Client: This site on tetrahydromethanopterin S-methyltransferase subunit A mixes nonpolar side chains with charged and polar ones, many on loops. A binder has to cover the greasy parts without leaving polar groups buried and unpaired.

The target is: MVEKKSVEEWPPVVGDYTTGDVESAVAVVTLGSHMENTPVDAGASISGPLHTENLGIEKVIANVVSNPNLRFLVVCGAEVQGHITGQSIKALYENGADPEKKRINGATGAIPYVENLNEEAIQRFRDQVEVIDLVDVEDPHQIQAQIKECLAQDSGAFEEESLVIKLPKEELKSTHSTENT

The starting 74-residue minibinder is: GPVTPEDTYEVLYYVQQSYEAGERLIRDEVINFARRKGFSDKQIRIILKNIVEYLKKLPDYEDLIRQVREILAQ

In silico complex, binder last:
């Protein structure tokens, strides 16, 4: 197993999530569902809803690639009406995005554009994690079993260091720098 | 040239971000953002109309639609 990497002040992008062990290999997005501590109690490093197929996806990618210990992204919970966000993040993983138009290839959501993700960030996400498709699964036992299965398959940290993505108008955690965004 | 869907999405992204951050849209800020991206006033009006039509397809943006329509009315 590749050694875990030290990650400070993680996640960098503020949002509606619960955090666990920063060294865990598993991140969870619950789409339109709220699952409180259920995924973290099973060992996920982070869990929260994912509502929008553009802004929300960018925040998830930014938080994921900033932590090289993450090797799995479990996508579960109720698919989001109109946004189709679970399908869209899976499409980003499978097909990437058009480098000029920034549209997620094959996404069927209403606004599946990742304006602030460059090709490096998208490729890093696609290389770093495996996306696990549990769209429309809300059963806590099934979700927790999947998290534990992913943890048992943890091969260790991704080979590259943290990748920092700047998102406009997003609050970033302070470090020793005090520069405003 | 004609307004493309990508042109519309560039401005839509800006107003959506402001709205989701809890900010009320300010007409001059929206217009100036679009001008900095190189859009003419005629193009900006088309873009804002397209944004309204786009947001009408989603369940979450009724108040944002009203705010964009207020900008169009001026």
């Amino acid at each position: 197993m590749v050694e875990k990497k030290s990650v400070e002040e993680w996640p960098p992008v503020v949002g509606d999530y619960t955090t666990g062990d920063v060294e865990s290999a598993v991140a969870v997005v619950t789409l339109g569902s709220h699952m409180e501590n259920t995924p973290v109690d099973a060992g996920a490093s982070i869990s929260g809803p994912l509502h929008t197929e553009n802004l929300g996806i960018e925040k998830v990618i930014a938080n994921v690639v900033s932590n090289p210990n993450l090797r799995f992204l479990v996508v579960c919970g109720a698919e989001v009406q109109g946004h189709i966000t679970g399908q869209s993040i899976k499409a980003l993983y499978e097909n990437g995005a058009d480098p000029e138009k920034k549209r997620i290839n094959g996404a069927t959501g209403a606004i599946p554009y990742v304006e602030n993700l460059n090709e490096e960030a998208i490729q890093r996400f696609r290389d770093q994690v495996e996306v696990i498709d549990l769209v429309d699964v809300e059963d806590p036992h099934q979700i927790q079993a999947q998290i534990k299965e992913c943890l048992a398959q943890d091969s260790g940290a991704f080979e590259e260091e943290s990748l920092v993505i700047k998102l406009p108008k997003e609050e970033l955690k302070s470090t020793h720098s005090t520069e405003n965004t | 040239g004609p307004v493309t869907p990508e042109d519309t999405y560039e401005v839509l992204y800006y107003v959506q971000q402001s709205y989701e951050a809890g900010e009320r849209l300010i007409r001059d800020e929206v217009i100036n953002f679009a001008r900095r991206k190189g859009f003419s006033d005629k193009q900006i009006r088309i873009i804002l109309k397209n944004i309204v039509e786009y947001l009408k397809k989603l369940p979450d943006y009724e108040d944002l639609i009203r705010q964009v329509r207020e900008i169009l009315a001026q």

Consultant: All the structures and binding effects here come from computation, not measurement.

Client: The first variant combines Y14L, S18Q and E20P in helix 1. Binder Tyr14 grazes target Lys169, binder Ser18 hydrogen-bonds to it, and binder Glu20 brushes target Thr52 and Leu55. Does this help, hurt or do nothing?

Consultant: It is predicted to hurt badly, with no reliable bound arrangement. Proline may disrupt the helix, but no single swap can be blamed.

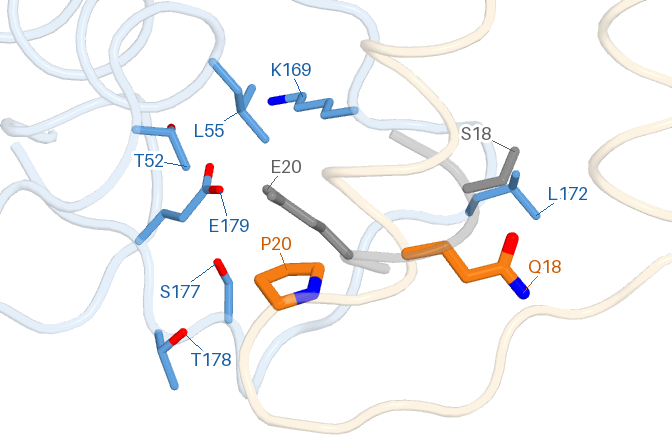
E20P and S18Q near target Thr52, Leu55 and Lys169, with old side chains gray, new ones orange and target residues blue. Throughout, dashed lines are the polar contacts of just the one model drawn; only those that persist from model to model count as bonds in the text.

Client: Binder Tyr61, in a loop, rests against target His83. Does Y61R make a better or a worse binder?

Consultant: A far worse one, by prediction. Its placement is uncertain, but a flexible cation may be a poor substitute for a ring against histidine.

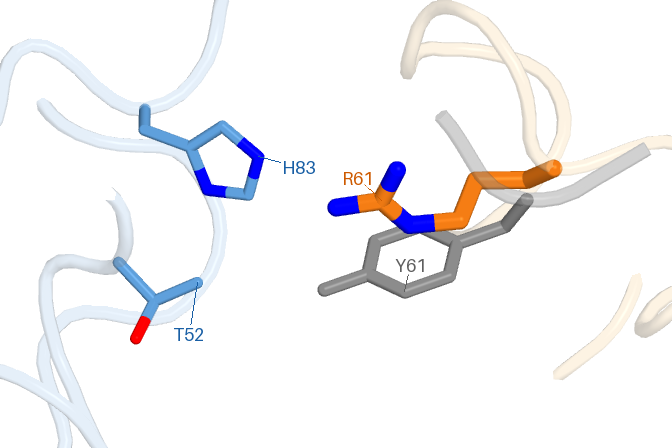
Y61R laid onto the earlier design's pose, near target Thr52 and His83.

Client: Binder Tyr13, in helix 1, contacts target Leu55 and Glu58 and hydrogen-bonds to Glu58 and Asn116. Is Y13F enhancing, neutral or detrimental?

Consultant: Detrimental to predicted affinity, and no dependable pose emerges. Phenylalanine lacks only the hydroxyl, which suggests those hydrogen bonds matter.

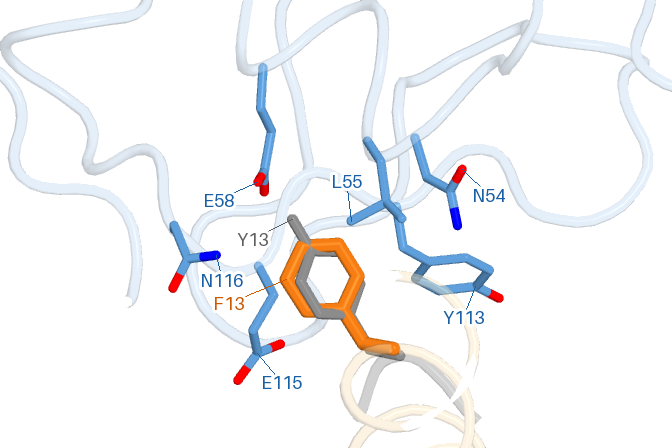
Y13F near target Leu55, Glu58 and Asn116.

Client: Binder Glu6, early in helix 1, lies against target Lys101. How does predicted affinity change with E6F?

Consultant: It falls. The new contacts are unclear, though an acid plausibly suits the neighboring lysine better than a phenyl ring does.

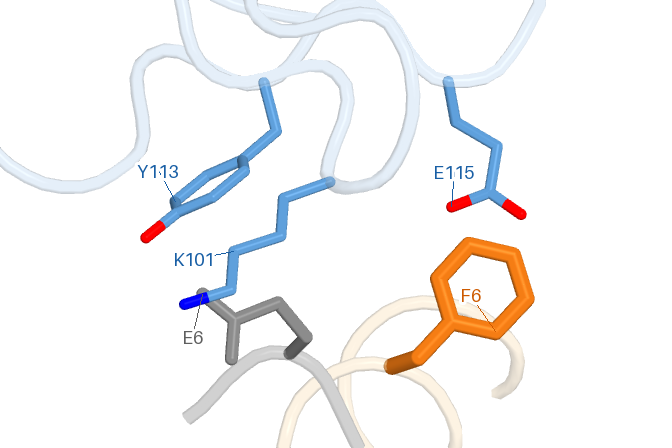
E6F near target Lys101, Tyr113 and Glu115.

Client: Binder Glu20 only skims target Thr52 and Leu55. Does E20Y improve or worsen binding?

Consultant: It greatly worsens predicted binding and leaves the pose unresolved. Such faint original contacts don't explain the drop.

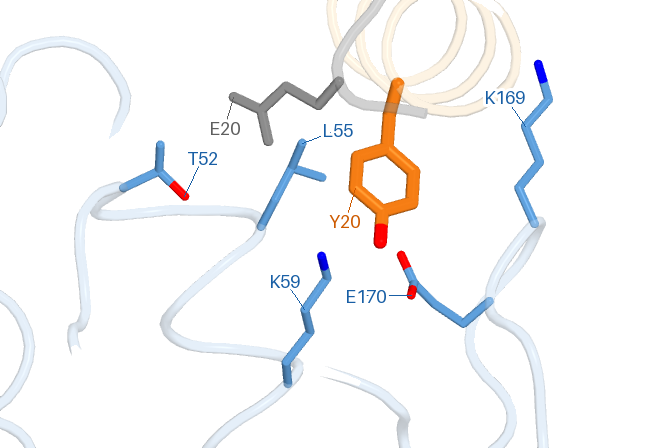
E20Y laid onto the earlier design's pose, near target Thr52, Leu55 and Lys59.

Client: Binder Tyr9, in helix 1, leans on target Tyr113. How do you rate Y9H?

Consultant: It helps greatly in the predictions, replacing the start as the running best. Binder His9 keeps target Tyr113 and also reaches Ile111, so the smaller ring may fit this loop more comfortably.

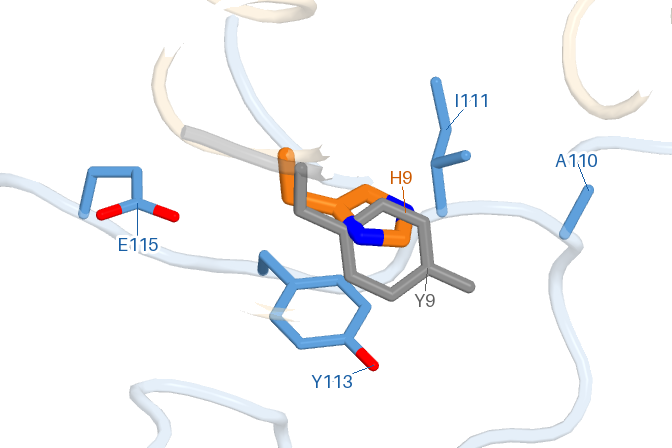
Y9H near target Ile111 and Tyr113.

Client: Next door, binder Glu10 is just within reach of target Glu115. Is the binder better or worse with E10K?

Consultant: Better, as modelled, and the swap is carried forward. Binder Lys10 forms a salt bridge with target Glu115, probably turning repulsion into attraction. Binder His9 also trades its contact with target Ile111 for a hydrogen bond to Asn54.

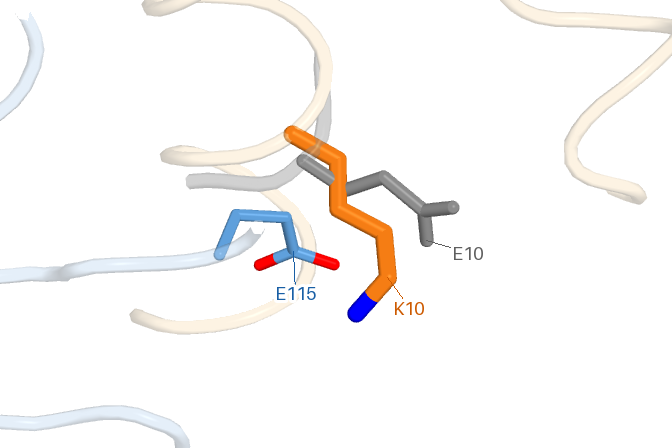
E10K near target Glu115.

Client: Binder Pro5, in helix 1, lightly touches target Tyr113. Classify the effect of P5V.

Consultant: Strongly detrimental to computed affinity. Valine settles against target Tyr113, but the binder shifts, losing its His9 bond to target Asn54 and its Lys10 packing against target Glu115. Proline may help keep this end of the helix in position.

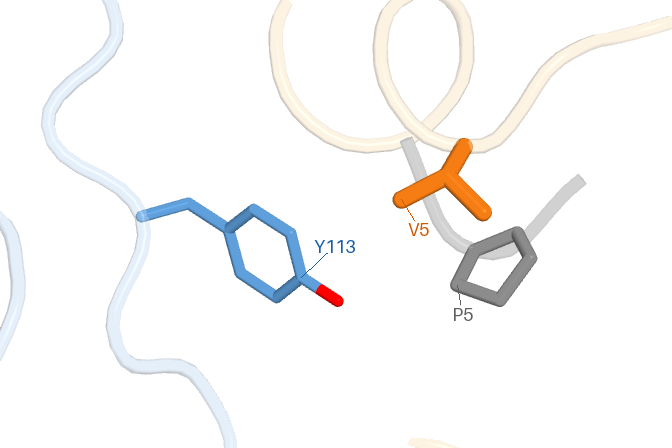
P5V near target Tyr113.

Client: In the running best, binder Tyr14 has no lasting target contact. Describe the change in predicted affinity with Y14A.

Consultant: It rises, and the swap stays. Binder Ala14 and Ser18 now meet target Leu172, while binder Gln17 leaves target Leu55 and hydrogen-bonds to the backbone of Glu170 and Glu171. Removing the bulky ring seems to let that target segment approach.

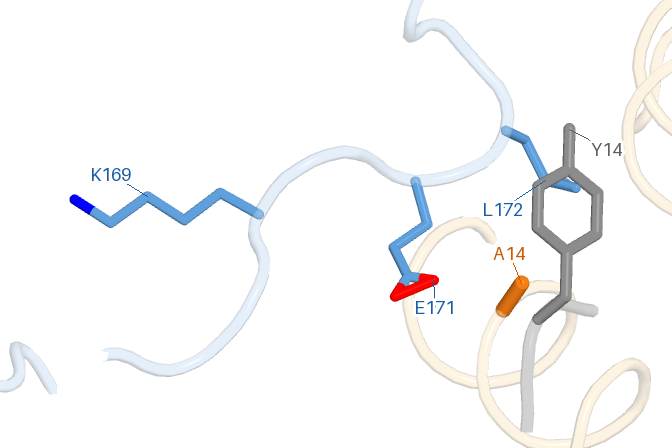
Y14A near target Lys169, Glu171 and Leu172.

Client: Binder Leu58, in a loop, nestles against target Gly82, His83 and Ala110. Does L58V improve binding or worsen it?

Consultant: It sharply worsens predicted binding. Valine keeps target Gly82 and His83 but loses Ala110, and helix 1 contacts rearrange. Branching next to the backbone may suit this loop poorly.

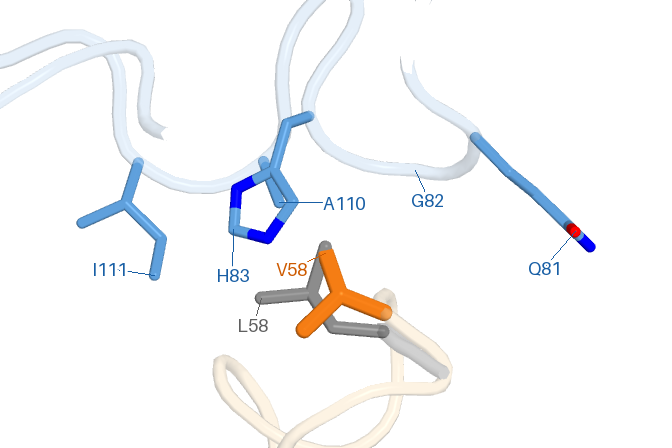
L58V near target Gly82, His83 and Ala110.

Client: Rate H9W, Q17K and L58V together. Binder His9 touches target Tyr113, and binder Leu58 has the contacts I just gave. Binder Gln17 touches target Lys169 and bonds to the backbone of Pro168, Glu170 and Glu171.

Consultant: The variant is predicted to hurt severely. Tryptophan retains target Tyr113, lysine keeps only the Pro168 bond, and valine again loses Ala110. L58V is damaging alone, so the cost of the other swaps is unclear.

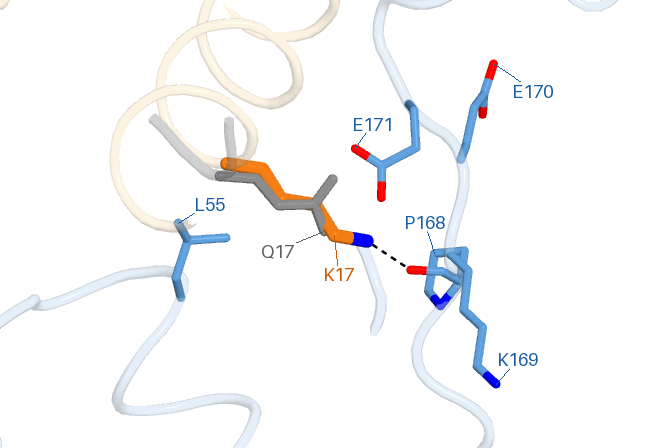
Q17K near target Pro168, Glu170 and Glu171.

Client: Does Q17Y alone, replacing that same backbone-bonding glutamine, give a better or a worse binder?

Consultant: A much worse one is expected. Tyrosine lies against target Lys169 but makes none of the backbone bonds. Glutamine's amide, both donor and acceptor, probably matches exposed backbone better.

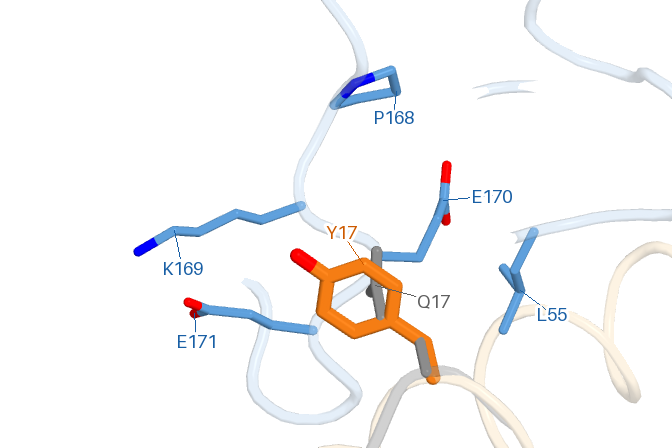
Q17Y near target Pro168, Lys169, Glu170 and Glu171.

Client: Back at binder Leu58, against target Gly82, His83 and Ala110, how would you classify L58Y?

Consultant: Highly detrimental in the predictions. Tyrosine keeps those neighbors and adds a hydrogen bond to target Glu53, yet binder Tyr13 and Gln17 lose their links to target Pro168. The large ring may gain locally while unsettling helix 1.

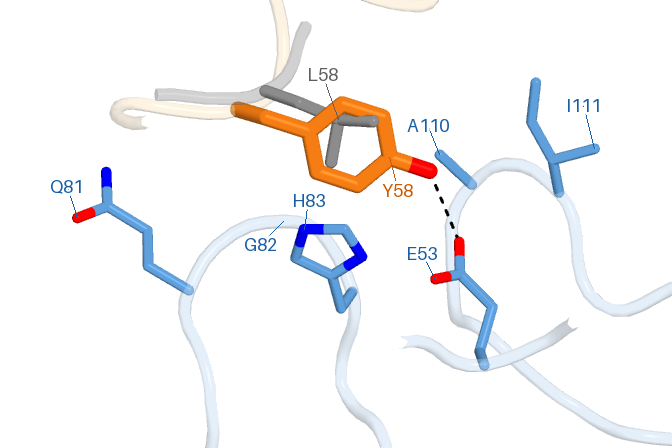
L58Y near target Glu53, Gly82, His83 and Ala110.

Client: Binder Glu23, in a loop, forms a salt bridge with target Lys173. Binder Tyr54, in helix 3, touches target Ile111, and binder Leu58 sits as before. What happens to predicted affinity with E23H, Y54T and L58A?

Consultant: It rises, making this variant the running best. Binder His23 hydrogen-bonds to target Glu170 and contacts Lys173. Threonine keeps target Ile111, alanine keeps just His83, and binder His9 gains a bond to target Glu115. Smaller side chains may let the binder seat better, but the credit can't be divided among the swaps.

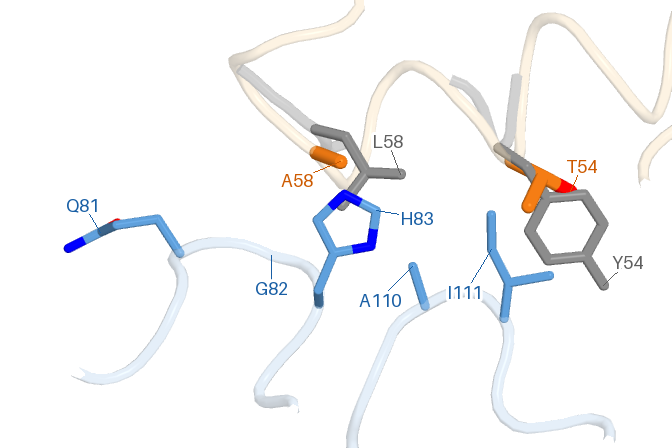
L58A and Y54T near target His83, Ala110 and Ile111.

Client: Binder Ile51, in helix 3, makes no consistent target contact. Does I51T improve or worsen binding?

Consultant: Neither; predicted binding is comparable, and the running best keeps isoleucine. Threonine doesn't engage the target either, which may explain the tolerance, although binder Ala58 picks up target Gly82.

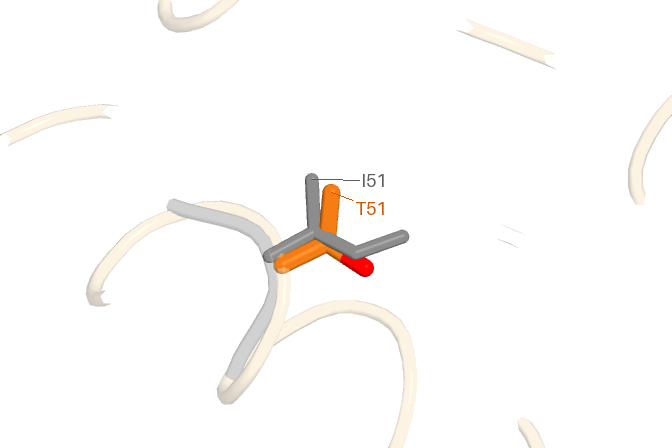
I51T, with no target residue close enough to be drawn.

Client: Binder Lys10 now only brushes target Glu115. Binder Tyr13 contacts target Leu55, Glu58 and Pro168 and bonds to Glu58 and Asn116. Binder Asp60, in a loop, hydrogen-bonds to target His83. Do K10L, Y13K and D60I together help or hurt?

Consultant: They hurt predicted binding greatly. Leucine finds no stable partner, and isoleucine touches target His51 instead of bonding to His83. Binder Lys13 keeps target Leu55 and forms salt bridges with Glu58 and Glu115, but loses Asn116 and Pro168. The new charge pairs apparently don't offset the combined losses.

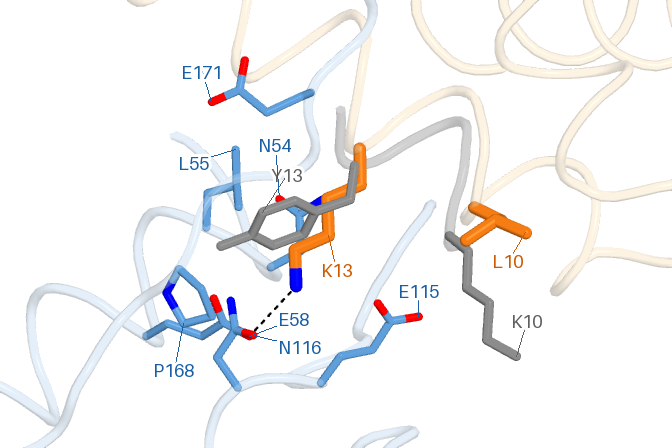
Y13K and K10L near target Leu55, Glu58, Glu115 and Asn116.

Client: Which design comes out best overall?

Consultant: The one carrying Y9H, E10K, Y14A, E23H, Y54T and L58A. It is predicted to bind far better than the start, with a confidently modelled interface.

Its sequence is: GPVTPEDTHKVLYAVQQSYEAGHRLIRDEVINFARRKGFSDKQIRIILKNIVETLKKAPDYEDLIRQVREILAQ

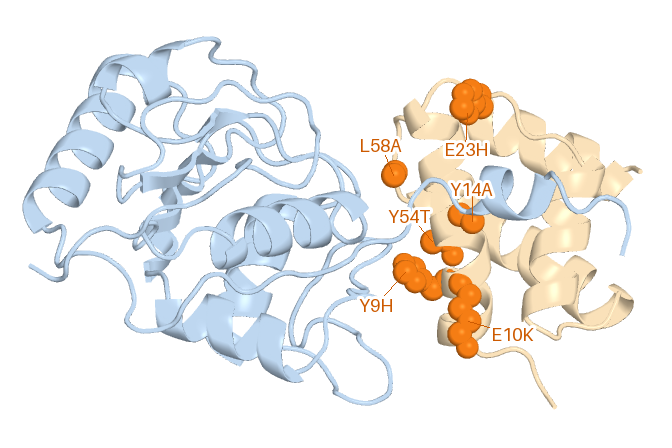
The final complex, with the target pale blue, the binder pale orange and side chains that differ from the start as orange spheres.

Client: So what does this target want from a binder?

Consultant: The predictions favor a helix 1 that combines packing with hydrogen bonding. That means a compact polar ring, His9, by target Asn54, Tyr113 and Glu115; a hydroxyl-bearing ring, Tyr13, by target Glu58 and Asn116; and an amide, Gln17, for the target backbone at Pro168. They also prefer lysine to glutamate at binder position 10, near target Glu115, and a small residue at 14 to admit target Leu172.

Elsewhere on the binder, they favor keeping Pro5, Glu6 and Glu20, along with Tyr61 against target His83. Binder His23, Thr54 and Ala58 are supported only as a set. The predictions argue against valine or tyrosine at 58, tyrosine at 17 or 20, phenylalanine at 6 or 13, valine at 5 and arginine at 61.